Researcher: The target is a response regulatory domain-containing protein from Burkholderiaceae, with this sequence: MPRLEKQLQDQRVMVVEDDYLVALALSSLLEEAGASVVGPISRAQEAVTLIEEGKEHIDAAILDVDLNGEKSYAVADALASRRIRFVFATGYGADAVAQPYRHYPRCQKPFDHQALFRALMAQGN

The starting design is a minibinder of 66 residues: SDQLRRRRAILARMRGWADEYLAAEREIAKMGDPEEGGRQYAAVTKELSKPARKLRRQLAAVDAEQ

Backbone model:
């Protein structure tokens, strides 16, 4: 009998989100799906430092497009340079993504949780 | 200690808040209409913002006692 496998079983997922309680909700969702959370981290520079140090294993990331009123593209660049897959999280109506970054997966809030999980588990061919 | 007990109680309420937020998010996602979903998301966020601010203040206050 196969055990009931959670969709994100054993994945280490970084959460970069500047709202503490929303970050806590995302962390709870990911943990229910079998993941371990790296973070949550609210500041772009802290996230970049963690990624560049390379001391934490990160399988995937959820990256809010807007962190404290600034775009999170430096974090996206750090993740991409380490070949860590990630999904941009966007809010309603305001989260234009600059053209060089539009090829990354995006999930709009409120999340369809299944679509979010599929995006997190997707890898480039 | 009493301080640790109070901190644990605040964190438990924060988990309750997170569960309520996620449940609302699941219901909004079922609507299928992006504009209706956006209005409901804004309403839920507004409704939940006051309890969230209270929880943030309570945790900060307990942590400042150390």
């Amino acid at each position: 009998m196969p055990r009931l496998e959670k969709q994100l079983q054993d994945q280490r997922v970084m959460v970069v989100e500047d709202d503490y309680l929303v970050a806590l909700a995302l962390s709870s969702l990911l943990e229910e799906a079998g993941a371990s959370v790296v973070g949550p981290i609210s500041r772009a520079q802290e996230a970049v430092t963690l990624i560049e140090e390379g001391k934490e294993h990160i399988d995937a990331a959820i990256l809010d497009v807007d962190l404290n009123g600034e775009k999170s593209y430096a974090v996206a660049d750090a993740l991409a340079s380490r070949r860590i897959r990630f999904v941009f999280a966007t809010g309603y109506g305001a989260d234009a993504v600059a053209q060089p970054y539009r090829h990354y997966p995006r999930c709009q809030k409120p999340f369809d949780h299944q679509a979010l999980f599929r995006a997190l588990m997707a890898q480039g061919n | 200690s009493d301080q640790l007990r109070r901190r644990r109680a605040i964190l438990a309420r924060m988990r309750g808040w997170a569960d309520e937020y996620l449940a609302a998010e699941r219901e909004i996602a079922k609507m299928g209409d992006p504009e209706e979903g956006g209005r409901q998301y804004a309403a839920v966020t507004k409704e939940l913002s006051k309890p969230a601010r209270k929880l943030r203040r309570q945790l900060a206050a307990v942590d400042a006692e150390q």

Where does it sit?

Modeller: Its two helices lie against a largely hydrophobic helical surface of the target, including Y20, L21, L24, A25 and L29, and a neighboring loop that runs from K109 to D112, followed by H113. All structures and changes in binding here are computed, not measured. Each variant is compared with the reference, the best design so far.

Researcher: What does E25V do to the binder?

Modeller: E25, in helix 1, rests against the target's P110 and F111 and hydrogen bonds to H113 and the F111 backbone. The mutation is predicted to be harmful. The variant cannot be placed reliably, but a valine side chain could make neither hydrogen bond, which may explain the loss.

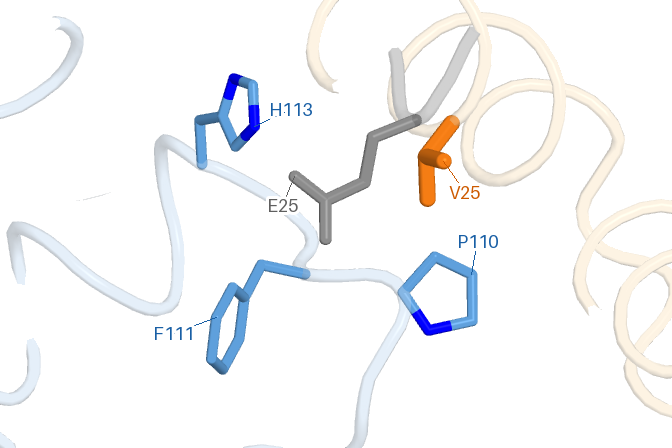
E25V overlaid on the reference pose by target P110, F111 and H113, with the old side chain gray, the new one orange and target residues blue. The close-ups each come from a single predicted structure, whose polar contacts are dashed; some don't hold up in repeat predictions, and the text doesn't count them.

Researcher: And I28L with Y41D?

Modeller: Both original residues contact the target's P110, and Y41, in helix 2, also meets its K109. The modelled interaction gets weaker, and the pose is uncertain. Losing the aromatic ring could cost packing, though the two effects cannot be separated.

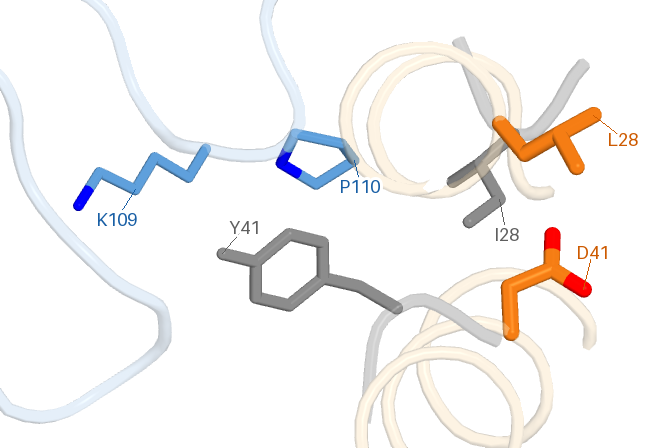
Y41D and I28L overlaid on the reference pose near target K109 and P110.

Researcher: What about R15V and R56P?

Modeller: R15 forms a salt bridge with the target's E31, while R56 has no lasting contact. This variant is predicted to bind more weakly. No dependable pose emerges, but valine cannot keep the bridge and proline may disrupt helix 2.

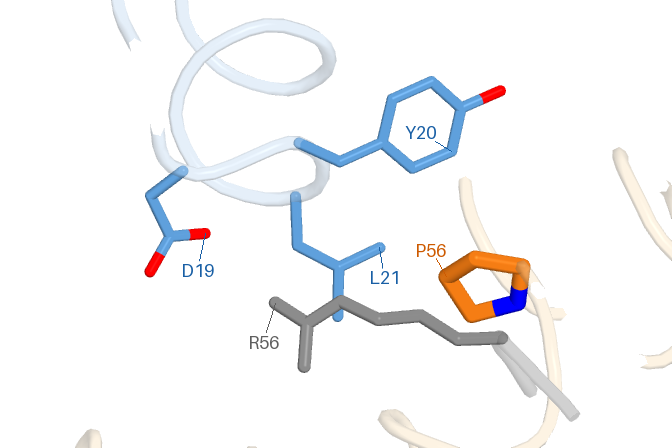
R56P with target D19, Y20 and L21.

Researcher: How do R26V and G37Y fare?

Modeller: R26 makes a salt bridge to the target's E32 and leans on its H113, and G37 just grazes its P110. The pair is computed to be unfavorable. With the placement unclear, the lost charge and the added bulk are both possible causes.

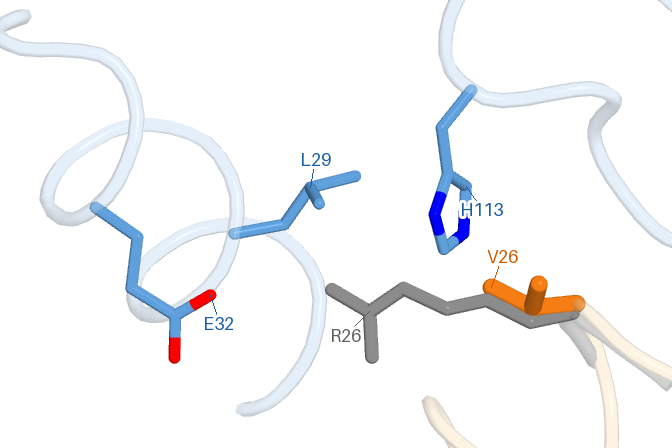
R26V overlaid on the reference pose near target L29, E32 and H113.

Researcher: What happens with W17Y?

Modeller: W17, in helix 1, lies against the target's L21. The variant is predicted to bind far more tightly and becomes the reference. Tyrosine only brushes that leucine, so the contacts don't explain the gain. Perhaps the smaller ring is easier to accommodate.

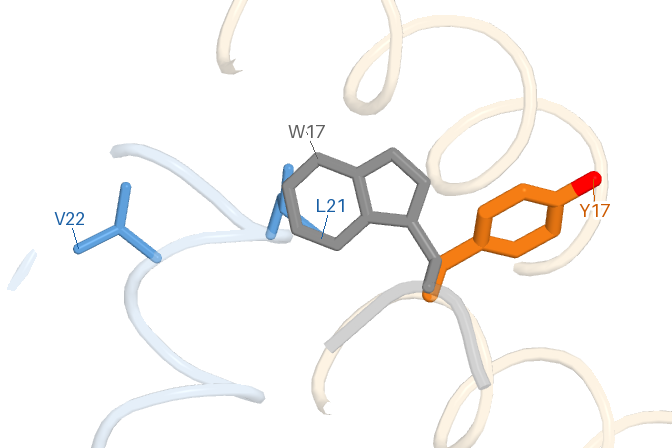
W17Y beside target L21 and V22.

Researcher: And E25M together with A52F?

Modeller: E25 has its hydrogen bonds to the target's F111 and H113, and A52, in helix 2, touches its L21. The modelled interaction gets weaker. Phenylalanine spreads across target Y20, L21 and L24, but methionine keeps only P110. The lost hydrogen bonds may outweigh any benefit from extra packing.

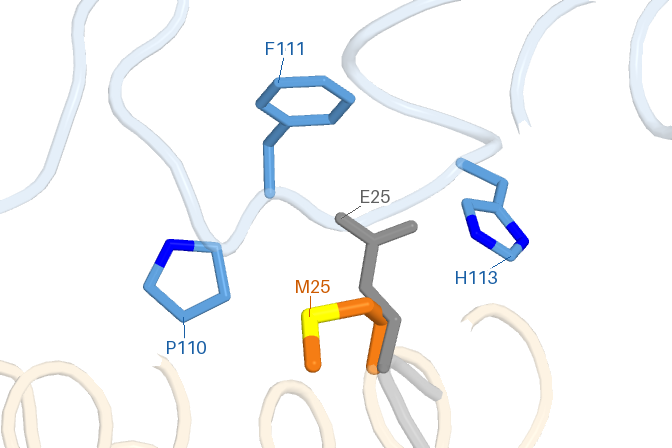
E25M with target P110, F111 and H113.

Researcher: What do R15Y and L22S do?

Modeller: In this reference, R15 pairs with the target's E32, and L22 sits against its A25, L29 and H113. The combination is predicted to be very harmful. Tyrosine reaches target L24 but gives up the salt bridge, and serine scarcely meets A25. The binder's E25 and R26 also lose their contacts with target H113, so the damage appears to spread along helix 1.

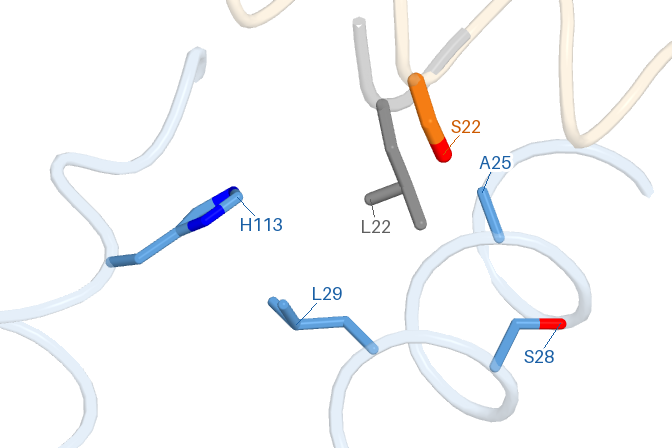
L22S near target A25, S28, L29 and H113.

Researcher: How about E25Q with P34T?

Modeller: E25 engages the target's P110, F111 and H113, while P34 lightly touches its Y92. This variant is predicted to bind far more weakly. T34 gains a backbone hydrogen bond with target Y92, but Q25 retains only the P110 contact. Glutamine is nearly glutamate's shape, which suggests the charged carboxylate matters, although replacing the proline may contribute.

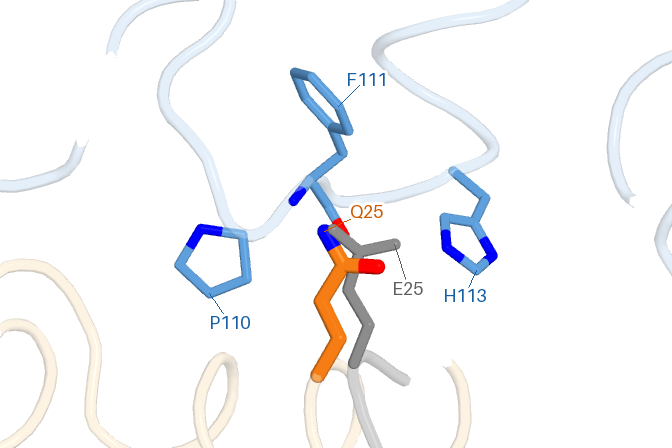
E25Q with target P110, F111 and H113.

Researcher: And A29S plus G37A?

Modeller: A29 skims the target's P110, F111 and D112, and G37 now has no consistent contact. The pair is computed to be favorable, and both mutations join the reference. The contacts hardly change and offer no explanation. Alanine may steady helix 2 better than flexible glycine, or serine may suit the polar edge of the target's loop.

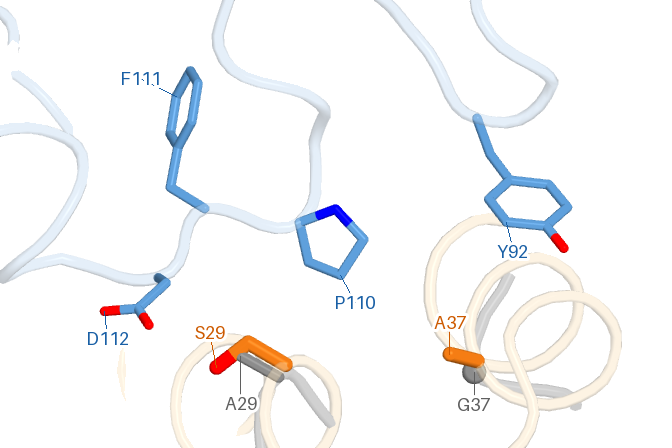
A29S and G37A near target Y92, P110, F111 and D112.

Researcher: What does A18V do?

Modeller: A18, in helix 1, faces the target's L24 and A25. The modelled interaction gets stronger, so V18 is carried forward. Valine touches the same two residues and probably fills that hydrophobic space more fully, even though the binder's L22 loses contact with target L29.

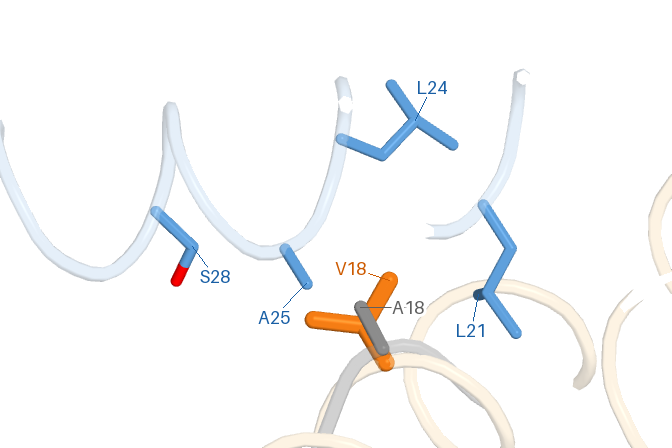
A18V with target L21, L24, A25 and S28.

Researcher: What about M14Q and S49G?

Modeller: M14 rests on the target's Y20, and S49, in helix 2, hydrogen bonds to its D19. The pair is predicted to be harmless but brings no clear gain, so the reference stays. Glutamine contacts target Y20 and L24 and hydrogen bonds to Y20, while glycine loses the D19 bond. Gains and losses may cancel.

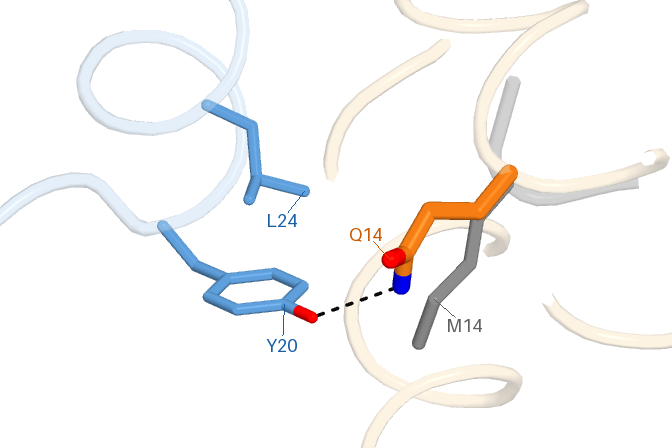
M14Q beside target Y20 and L24.

Researcher: How does E25F fare alongside R39D?

Modeller: E25 still bonds to the target's F111 backbone and H113, whereas R39 has no regular partner. The result is computed to be strongly unfavorable. Phenylalanine covers target P110, F111 and D112 but makes neither hydrogen bond. Packing seems a poor substitute for those bonds, though the charge reversal at binder position 39 could also matter.

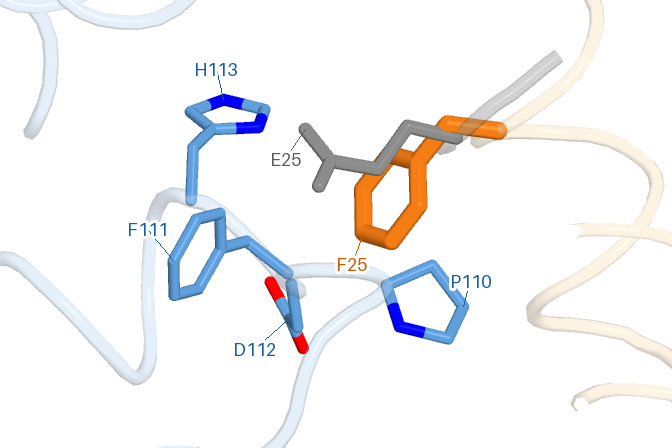
E25F with target P110, F111, D112 and H113.

Researcher: And I28V with S49N?

Modeller: I28 sits on the target's P110, and S49 bonds to its D19. The modelled interaction gets much weaker. Asparagine keeps that bond and adds contact with target L21, but valine hardly reaches P110. Binder S29 also slips off target P110, and binder E25 loses its packing against F111. The shorter side chain may loosen the hold on this loop, but its effect is not isolated.

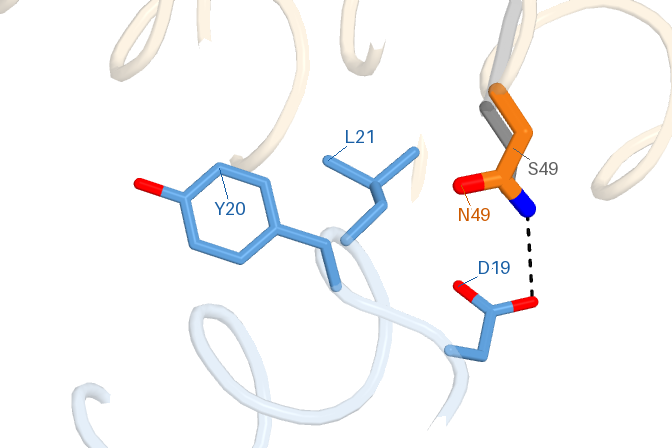
S49N near target D19, Y20 and L21.

Researcher: What happens with Y17W and S49G?

Modeller: Y17 only brushes the target's L21, and S49 has its bond to target D19. This variant is predicted to bind much more weakly. Both new residues just graze that leucine, and the hydrogen bond disappears. Tryptophan is the likelier cause, since W17Y alone has a large effect and S49G is tolerated alongside M14Q.

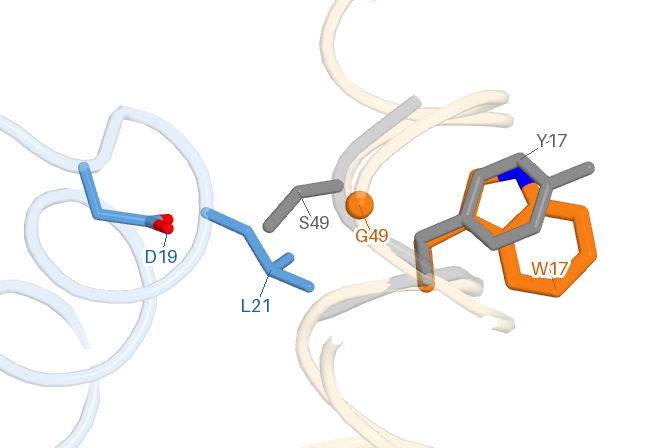
S49G and Y17W with target D19 and L21.

Researcher: What about R39S alone?

Modeller: R39, in helix 2, makes no sustained contact with the target. Predicted binding is essentially unchanged, and the reference stays. Serine comes only into glancing contact with target Y92, which suggests the arginine contributes little.

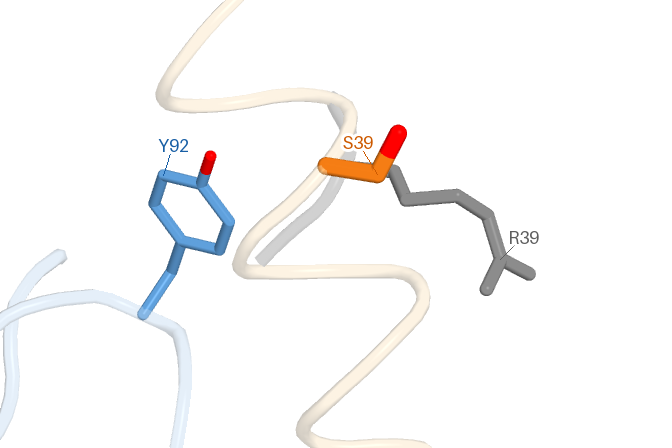
R39S near target Y92.

Researcher: And R26K with R39K?

Modeller: R26 leans on the target's H113, and R39 again has no firm partner. These mutations are predicted to be harmless, with no advantage that would change the reference. K26 has just a faint contact with that histidine, and K39 finds no partner. Both keep their positive charge, which may be why so little changes.

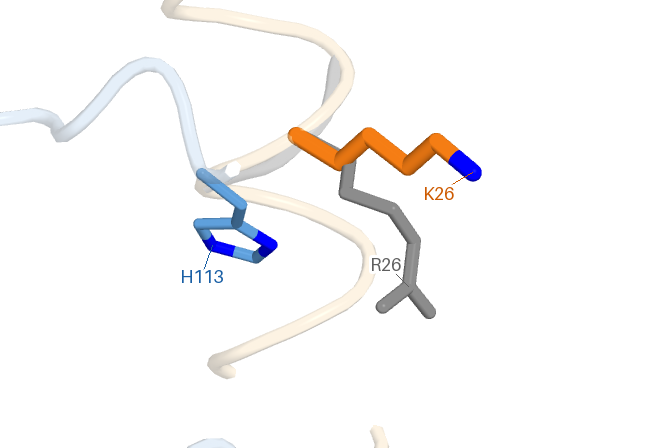
R26K beside target H113.

Researcher: How do M14N and Y41W fare?

Modeller: M14 contacts the target's Y20, and Y41 lies across its K109 and P110. Together they are computed to be highly unfavorable. Asparagine loses target Y20, while tryptophan keeps P110 but trades K109 for Y92. Some contacts appear elsewhere, but the bond from binder S49 to target D19 goes. The short polar residue, the larger ring or both may shift how the binder sits.

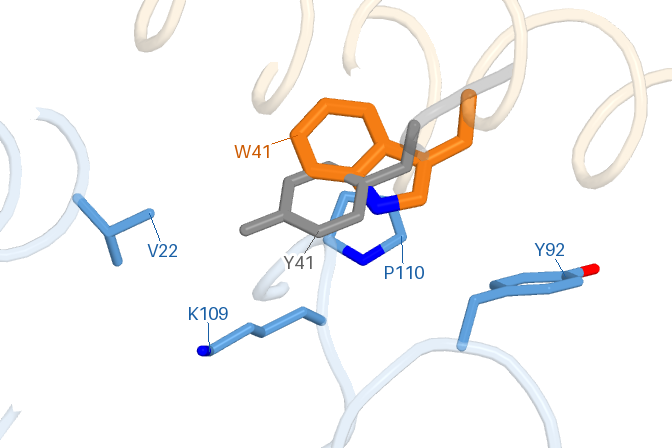
Y41W with target V22, Y92, K109 and P110.

Researcher: What about I28L with R39L?

Modeller: I28 rests against the target's P110, and R39 has no stable contact. The pair is predicted to be helpful and gives the new reference. L28 stays on that proline, and L39 still has no partner. Binder S29 moves from target P110 to D112, and binder E35 gains contact with target Y92. Leucine might fit the loop better or stabilize the helices, but neither mutation can take sole credit. The result does point to Y41D as the likelier problem in the earlier variant with I28L.

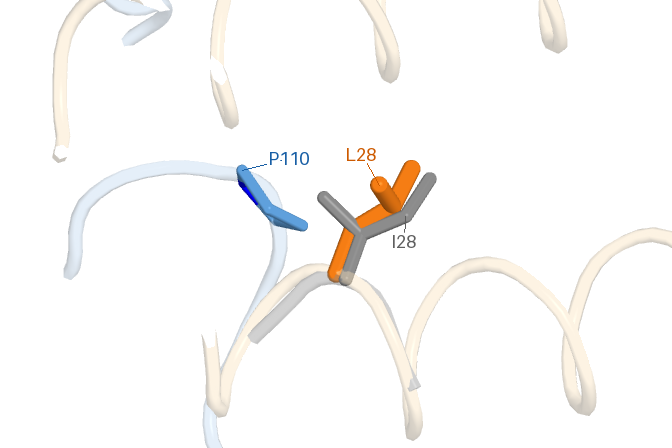
I28L against target P110.

Researcher: Which design comes out best overall?

Modeller: The one carrying W17Y, A18V, I28L, A29S, G37A and R39L. It is predicted to bind far more tightly than the start, with a confidently modelled interface. Its sequence is: SDQLRRRRAILARMRGYVDEYLAAERELSKMGDPEEAGLQYAAVTKELSKPARKLRRQLAAVDAEQ

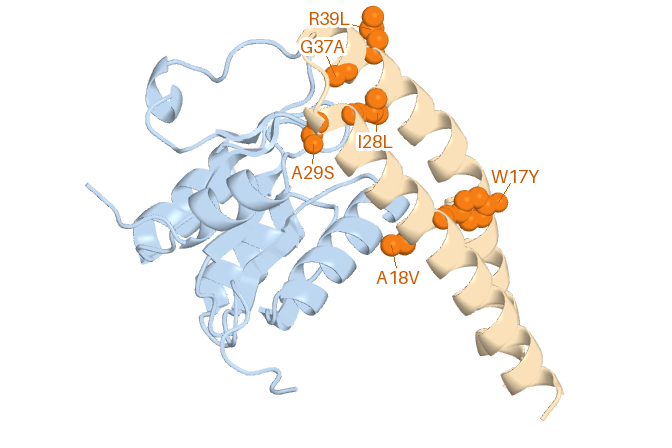
The final complex, with the target pale blue, the binder pale orange and side chains that differ from the start as orange spheres.

Researcher: So what does this target want from a binder?

Modeller: At the target's loop, the predictions favor a polar anchor surrounded by packing. Binder E25 hydrogen bonds to the target's F111 backbone and H113, while binder L28 and Y41 cover its P110, and S29 meets its D112.

On the target's helical surface, they favor mostly hydrophobic side chains: binder M14 against target Y20, V18 against target L24 and A25, Y21 and L22 over target A25, and L48 and A52 on target L21. Binder S49 adds a hydrogen bond to target D19. Within the binder, tyrosine is strongly preferred to tryptophan at 17, and valine is preferred to alanine at 18. Position 39 accepts several side chains.

The predictions argue against replacing binder E25, since every variant with valine, methionine, glutamine or phenylalanine there fares worse. More tentatively, because these mutations come in pairs, they also argue against shortening the hydrophobic side chains at 22 and 28, placing asparagine at 14, replacing Y41 with aspartate or tryptophan, and putting proline at 56 in helix 2.